Biochemist: The target is a bacterial AMP nucleosidase, and the binder is a nanobody.
Target sequence: MKSFTYFSGAHSGNKPEYLEAARKVGTYLGQKGCFTKYGGSRTGLMGEFCFSYLKAQKEHSNSGKIVGILPQKYFSVNNPDKIGIEYIVTETLSERKNLLIKDVDAFLVMPGGTGTMDEIYEIIETDYLPADRDPTIKDYSIRPIFILNLFGYYDSTKAQLDHMITEGFLIPKKVESLFFYDTIEDYIAALDRFLES
Starting nanobody: DVQLVESGGGVVQPGGSLRLSCVASGYFFSLYDMGWYRQAPGKEREKVAHITALGSTDYADSAKGRFTISRDESKNTVYLQMNSLRPEDTAAYYCRARGGYGGPEYWGQGTLVTVSS

In silico complex, binder last:
């Protein structure tokens, strides 16, 4: 069974379709019972994803698990375990990001802010780093990053990546793992194909 | 990385049929958009057919109604079924894969199709 880390904003966005997409992806993964990591927030898209995962997992009585990863300063003060998931508590934001990226098969990216962008770029650099440092290394593992481009939310990111490539600061191979889908239906269809492979 | 190996080319009479195969390797075949291109002597390489990872197909006008692109996920293989072949279809046929955004295109070595009486 494939494992995932989910990245999105902790806010709800300005359209109900953002929350609806998070619910649909959460329901899908919870229904499949995939091991899942996420940033641990109970609000916005992150919260909707987590609650929908748990609801579907329980309805299907599978062995699926979702784990929240939070730094100590956000967990220790006001994070009651009211939803009954496992949390991993870290000392630093850098440690949290490392654990979110480590030891999963793929990434789910929904609309989000600069934290979400930071996470996407960290994955790219981490997965490609062995080949960057030593061109003779051909056996490196890159992991697909499934990005929901609802309402063209990530069109400006695409444009910036194109510009980096055109200006010679980014080689196309470093972004071959980015898969953009314009609708939640196409997004989930792509996940189905990935799970069947 | 991605490797593409074409087969199935050959010499056929006008009106005949051929099926081309392209076996792909790589981490993301199920997510790749695949295509067939061709290049006749002295001509530029041109698109023949395209199939997305999700199964949507698109054909050049010259191929519509005669050629069918398909994919088999269990074999990591893309096919081009070519029917009602014409001398104008004589070309080297190339398999092409493209995965993620902005990523490189991967090409096979080509397989030769000759349609002659």
């Amino acid at each position: 069974m494939k494992s995932f880390t989910y990245f999105s904003g902790a806010h709800s966005g300005n359209k109900p379709e953002y929350l609806e997409a998070a619910r649909k992806v959460g329901t899908y993964l919870g229904q499949k019972g995939c091991f899942t990591k996420y940033g641990g927030s109970r609000t916005g898209l992150m919260g909707e994803f987590c609650f929908s995962y748990l609801k579907a997992q329980k309805e299907h009585s599978n062995s699926g698990k979702i784990v929240g990863i939070l730094p100590q300063k956000y967990f220790s003060v006001n994070n009651p375990d009211k939803i009954g998931i496992e949390y991993i508590v870290t000392e630093t934001l850098s440690e949290r990001k490392n654990l979110l990226i480590k030891d999963v098969d793929a990434f789910l990216v929904m609309p989000g802010g600069t934290g979400t962008m930071d996470e996407i770029y960290e994955i790219i650099e981490t997965d490609y780093l062995p080949a960057d440092r030593d061109p003779t290394i051909k056996d490196y593992s890159i992991r697909p990053i499934f990005i929901l481009n609802l309402f063209g939310y990530y069109d400006s990111t695409k444009a910036q990546l194109d510009h980096m490539i055109t200006e010679g600061f980014l080689i196309p191979k470093k972004v071959e793992s980015l898969f953009f889908y314009d609708t939640i239906e196409d997004y989930i269809a792509a996940l189905d194909r990935f799970l069947e492979s | 990385d991605v490797q593409l190996v074409e087969s199935g080319g050959g010499v056929v009479q006008p009106g005949g049929s051929l099926r081309l195969s392209c076996v792909a390797s790589g981490y993301f075949f199920s997510l790749y958009d695949m295509g067939w291109y061709r290049q006749a002597p002295g001509k530029e390489r041109e698109k023949v057919a395209h199939i997305t990872a999700l199964g949507s197909t698109d054909y050049a006008d010259s191929a519509k109604g005669r050629f069918t692109i398909s994919r088999d996920e269990s074999k990591n293989t893309v096919y081009l079924q070519m029917n009602s072949l014409r001398p104008e279809d004589t070309a080297a046929y190339y398999c092409r894969a493209r995965g993620g955004y902005g990523g490189p295109e991967y090409w096979g070595q080509g397989t030769l199709v000759t349609v002659s009486s």
Where is the site?

Structural biologist: Toward the target's C-terminus, across helices, strands and loops. Numbering runs sequentially along each chain, without an antibody scheme. Every structure is computed, and every binding change reflects how a prediction model rates the interface, with nothing measured. The starting nanobody, our first parent sequence, has no reliable placement on the target.

Biochemist: Should glycine 100 to lysine, in the binder's CDR3, count as a predicted gain of binding?

Structural biologist: No, as a predicted loss. The swap adds a long, charged side chain, but neither version docks convincingly, so contacts cannot explain it.

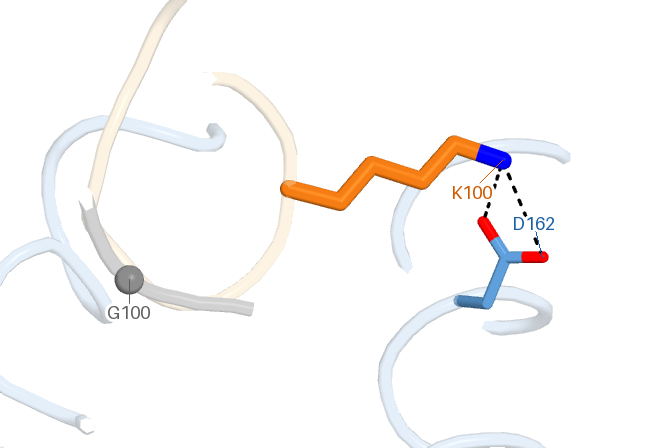
Glycine 100 to lysine near target Asp162, with the old binder overlaid on the new pose, the old side chain gray, the new orange and target residues blue. Here and below, any dashes link polar atoms that lie close in one sampled model; the text goes by what most predictions agree on, which may be fewer bonds.

Biochemist: Would ordering glycine 99 to isoleucine, next door, give me a better binder?

Structural biologist: No, a worse one is predicted. A branched side chain restricts a backbone that glycine leaves flexible, though the pose is too uncertain to blame that.

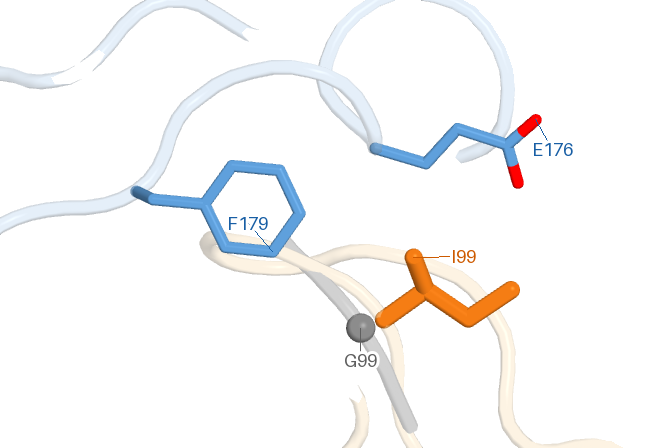
Glycine 99 to isoleucine, with target Glu176 and Phe179.

Biochemist: With phenylalanine 28 to isoleucine in CDR1, plus glycine 99 to asparagine, would binding suffer?

Structural biologist: Yes, it is expected to. The placement stays unresolved, and I cannot separate the two swaps.

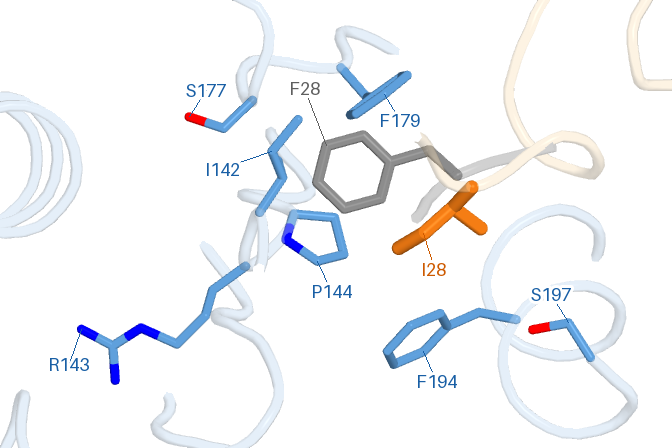
Phenylalanine 28 to isoleucine, with target Ile142, Pro144 and Phe179.

Biochemist: Does tyrosine 101 to valine, in CDR3, disrupt association?

Structural biologist: Yes, in the model. A large aromatic side chain becomes a small branched one, with no trustworthy contacts to compare.

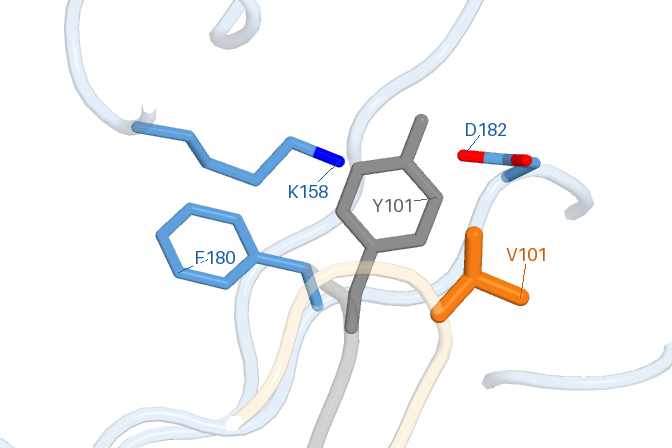
Tyrosine 101 to valine near target Lys158 and Phe180, with the old binder overlaid on the new pose.

Biochemist: Is binding gained or reduced with leucine 31 to methionine in CDR1 and glycine 99 to alanine?

Structural biologist: Reduced, by prediction, and the pose remains uncertain. Every candidate so far that replaces Gly99 fares worse, although only isoleucine comes alone.

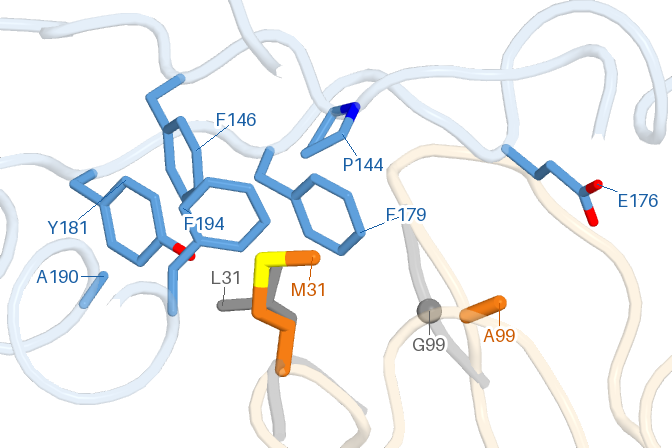
Leucine 31 to methionine and glycine 99 to alanine, with target Phe146, Glu176 and Phe179.

Biochemist: Is tyrosine 101 to leucine a gain-of-binding candidate?

Structural biologist: No, it is predicted to lose binding. Again there is no dependable pose, but neither leucine nor valine seems to substitute for the ring.

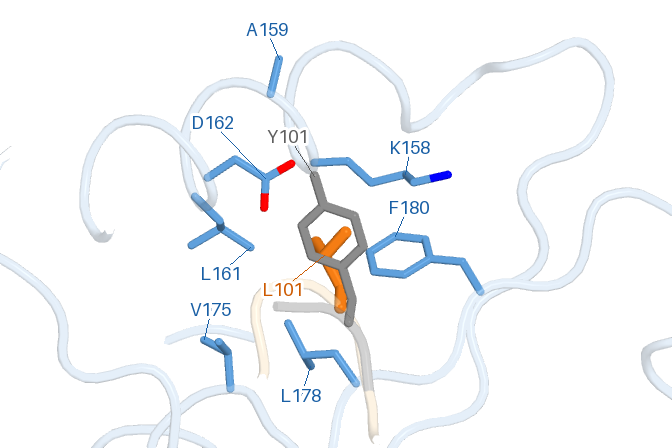
Tyrosine 101 to leucine, with target Lys158, Leu161 and Phe180.

Biochemist: Would leucine 31 to phenylalanine together with tyrosine 101 to leucine give me a better binder?

Structural biologist: No, a worse one in the model, still without a settled placement. Leu101 is unfavorable alone, so this says little about Phe31. The parent sequence is still the starting one.

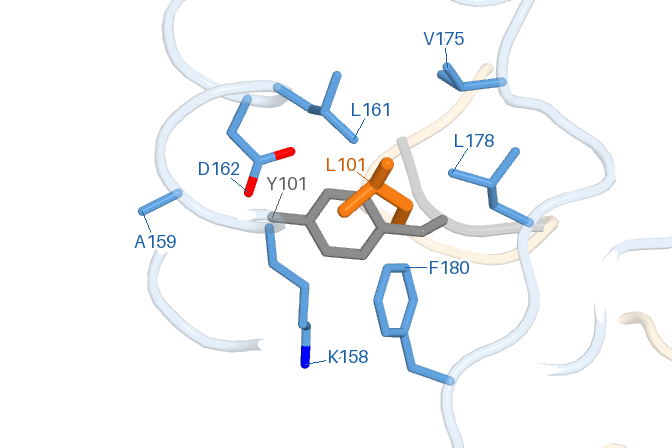
Tyrosine 101 to leucine in the double swap, with target Leu161, Leu178 and Phe180.

Biochemist: If I made serine 30 to proline in CDR1 and proline 104 to alanine in CDR3, would binding suffer?

Structural biologist: No, predicted binding improves, and a credible pose appears. The binder's Pro30 rests against target Arg193 and Ser197, its backbone hydrogen bonding to Arg193. Ala104 only grazes target Lys173 and Glu176. Stiffening one loop or relaxing the other might help, but neither swap is isolated. Both enter the parent sequence.

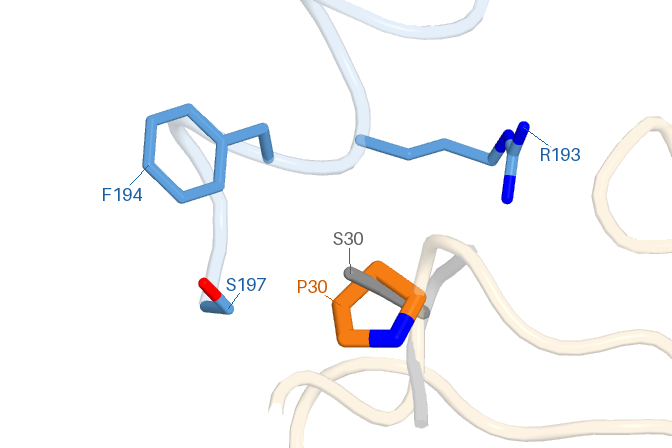
Serine 30 to proline, with target Arg193, Phe194 and Ser197.

Biochemist: Does leucine 54 to glutamate, in CDR2, disrupt association?

Structural biologist: No, it promotes the modelled association. Leucine lies against target Asp186 and Ala189, whereas glutamate forms a salt bridge with target Arg193. The binder's Arg71 also no longer sits close to that arginine. Better charge matching is the likely reason, and Glu54 is carried forward.

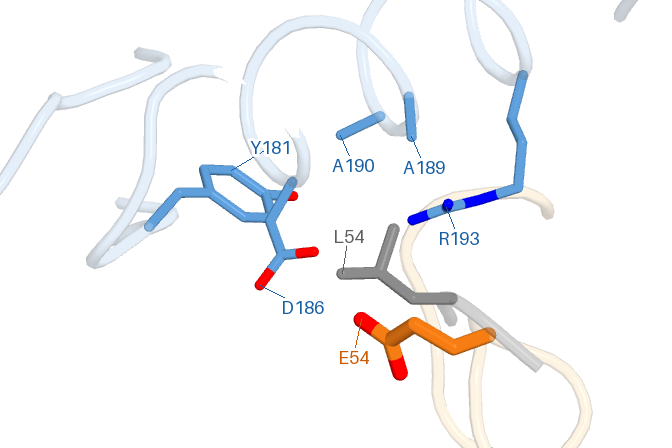
Leucine 54 to glutamate, with target Asp186, Ala189 and Arg193.

Biochemist: Is binding gained or reduced with glycine 100 to proline and glycine 102 to aspartate?

Structural biologist: Greatly reduced, the model predicts, and the reliable pose is lost. In the parent sequence, Gly100 skims target Glu176, Leu178 and Phe179, while Gly102 brushes Ile165, Pro172 and Val175. Proline may distort CDR3, or aspartate may suit those nonpolar neighbors poorly; either could be responsible.

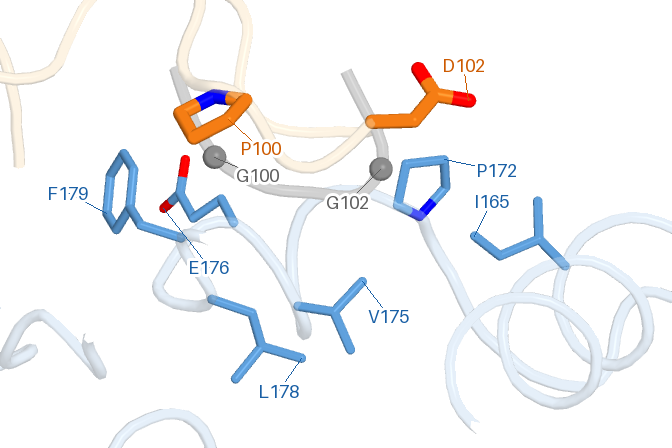
Glycine 100 to proline and glycine 102 to aspartate, overlaid on the earlier design's pose, with target Ile165, Val175 and Glu176.

Biochemist: Should tyrosine 101 to histidine be considered a gain of binding?

Structural biologist: No, the prediction is a loss. Tyrosine nestles among target Lys158, Leu161, Asp162, Leu178 and Phe180. Histidine keeps the hydrogen bond to Asp162 and the backbone pairing with Leu178, but loses packing against both, along with a hydrogen bond to the Lys158 backbone. Its smaller, more polar ring probably fills this largely hydrophobic patch less well.

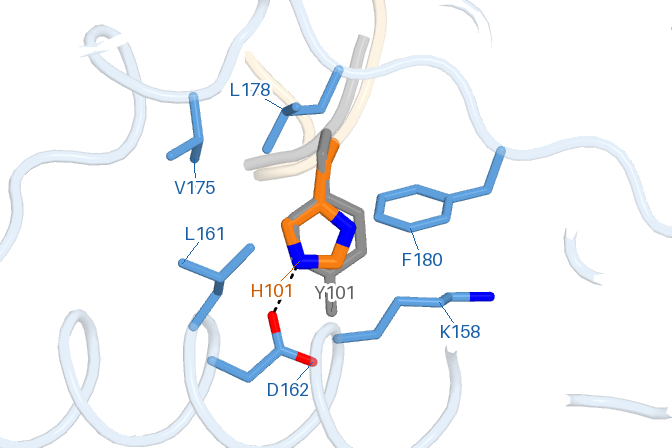
Tyrosine 101 to histidine, with target Lys158, Asp162 and Leu178.

Biochemist: Would ordering aspartate 58 to asparagine, in CDR2, get me a better binder?

Structural biologist: No, a roughly equivalent one is expected. Neither residue makes lasting contact with the target, so removing the charge presumably matters little. Asp58 stays.

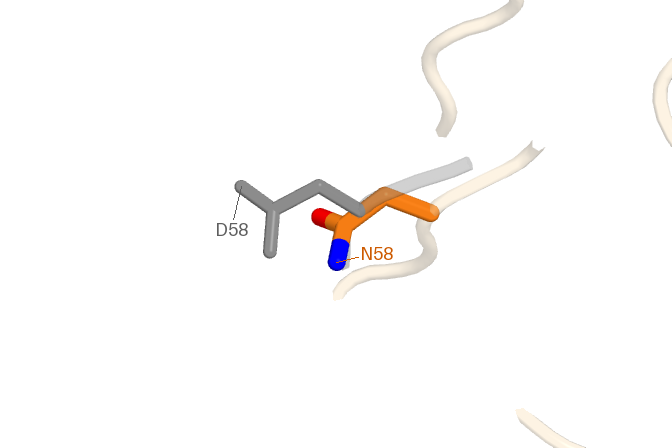
Aspartate 58 to asparagine, with no target residue near enough to draw.

Biochemist: Would binding suffer with phenylalanine 28 to leucine?

Structural biologist: No, it should hold about steady, by prediction. Leucine keeps target Ile142 and Pro144 but gives up Arg143, Ser177 and Phe179. Its neighbors may compensate: the binder's Tyr27 gains hydrogen bonds with target Ile142 and Ser197, and Leu31 reaches Phe194. The parent sequence keeps Phe28.

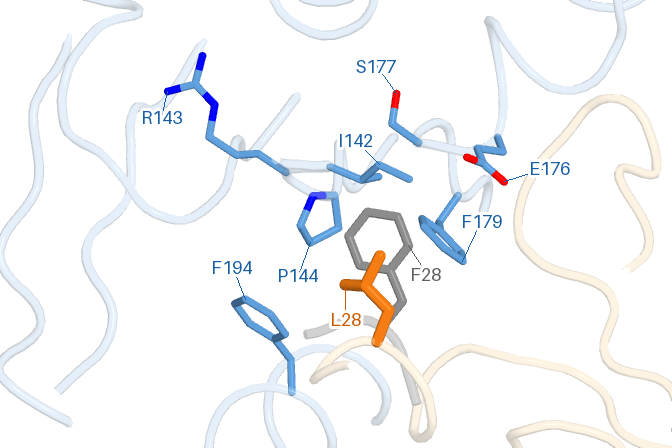
Phenylalanine 28 to leucine, with target Ile142, Pro144 and Phe179.

Biochemist: Do leucine 31 to asparagine and tyrosine 32 to lysine, both in CDR1, disrupt association?

Structural biologist: Yes, in the prediction. Leu31 sits against target Pro144, Phe146, Phe179 and Ala190; asparagine retains only Phe179, adding a hydrogen bond to Tyr181. Tyr32 leans on target Phe179, while lysine merely grazes Glu176. The binder's Phe28 also loses Arg143 and Ser177. Polar side chains seem ill suited to this greasy surface, though I cannot apportion the loss.

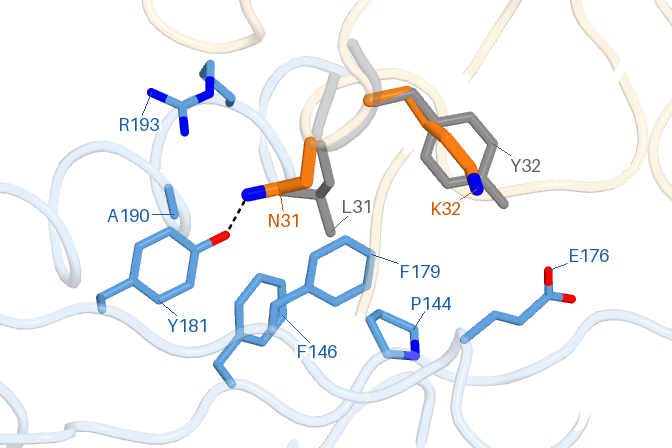
Leucine 31 to asparagine and tyrosine 32 to lysine, with target Phe146, Phe179 and Tyr181.

Biochemist: Is binding gained or reduced with tyrosine 101 to phenylalanine and glycine 102 to arginine?

Structural biologist: Gained, as modelled. Phenylalanine gives up tyrosine's hydrogen bonds to target Lys158 and Asp162, but keeps the packing and the Leu178 backbone pairing, and adds Val175. Arginine lies along target Ile165 and forms a salt bridge with Asp162, where glycine made only glancing contacts. Arginine may take over as that aspartate's partner, but neither swap can be credited alone. Both join the parent sequence.

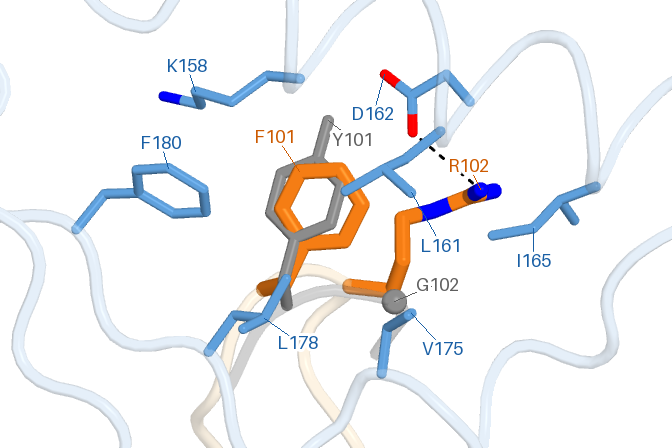
Tyrosine 101 to phenylalanine and glycine 102 to arginine, with target Asp162, Ile165 and Val175.

Biochemist: Is alanine 53 to tryptophan, in CDR2, a gain-of-binding swap?

Structural biologist: No, computed binding falls. Tryptophan keeps alanine's backbone hydrogen bond to target Arg193 and adds packing against Tyr181, Ala189, Ala190 and Arg193. However, the binder's Pro30 loses its hydrogen bond to Arg193, and Glu54 its salt bridge. The bulky ring apparently disturbs interactions worth more than the surface it covers.

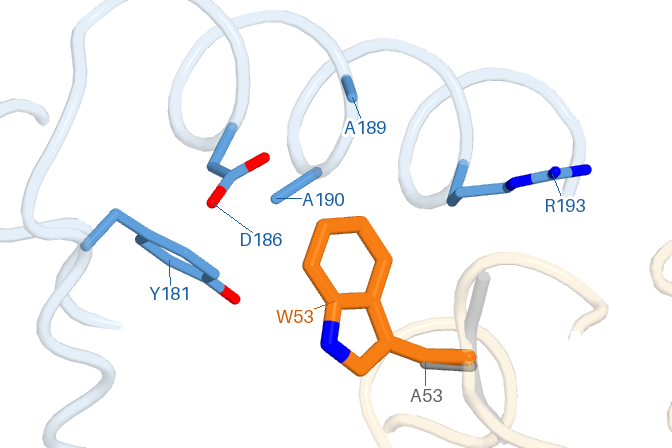
Alanine 53 to tryptophan, with target Tyr181, Ala190 and Arg193.

Biochemist: Would ordering tyrosine 32 to methionine give me a better binder?

Structural biologist: Yes, a far better one is predicted, and the swap is kept. Both side chains contact target Phe179, and the only addition is the binder's Asp1 meeting target Ile142. Flexible, nonpolar methionine may fit the ring more comfortably, but the contacts do not explain so large a gain.

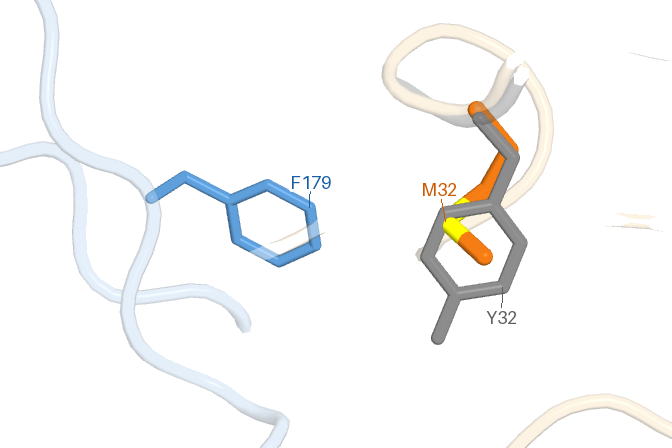
Tyrosine 32 to methionine, with target Phe179.

Biochemist: Which design is best overall?

Structural biologist: That last candidate, carrying Pro30, Met32, Glu54, Phe101, Arg102 and Ala104. Its modelled interface is confident, and its predicted binding far exceeds the start's.
Final sequence: DVQLVESGGGVVQPGGSLRLSCVASGYFFPLMDMGWYRQAPGKEREKVAHITAEGSTDYADSAKGRFTISRDESKNTVYLQMNSLRPEDTAAYYCRARGGFRGAEYWGQGTLVTVSS

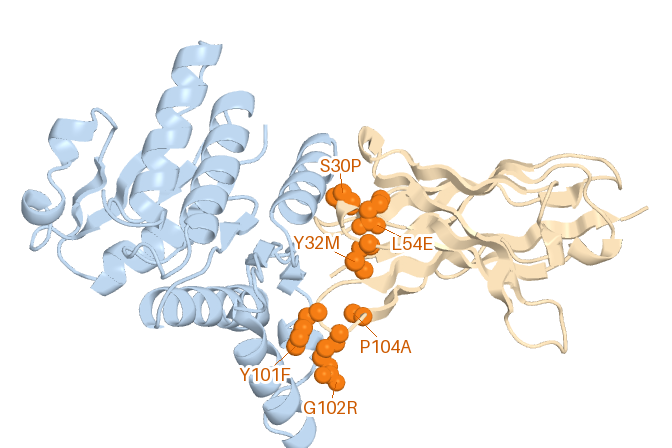
The final complex, with the target pale blue, the binder pale orange and side chains that differ from the start as orange spheres.

Biochemist: So what does this target want from a binder?

Structural biologist: The predictions favor hydrophobic contact flanked by matched charges. In CDR1, Phe28, Leu31 and Met32 gather around target Phe179, with leucine tolerated at 28, while Tyr27 spans target Arg143, Pro144 and Phe194 and hydrogen bonds to Asp105. In CDR3, they favor a six-membered aromatic ring at 101 against target Leu161, Leu178 and Phe180.

For charges, they favor glutamate at 54 facing target Arg193, which also engages the backbones of Pro30 and a small Ala53. Arginine at 102 suits target Asp162, though its support comes from a paired swap, as does that for Pro30 and Ala104.

They disfavor tryptophan at 53, smaller side chains at 101, and polar replacements at 31 and 32 together. Gly99 and Gly100 look best left alone, although that evidence comes from uncertain poses or combined swaps. Above all, the predictions argue against adding contact at the expense of the interactions around target Arg193.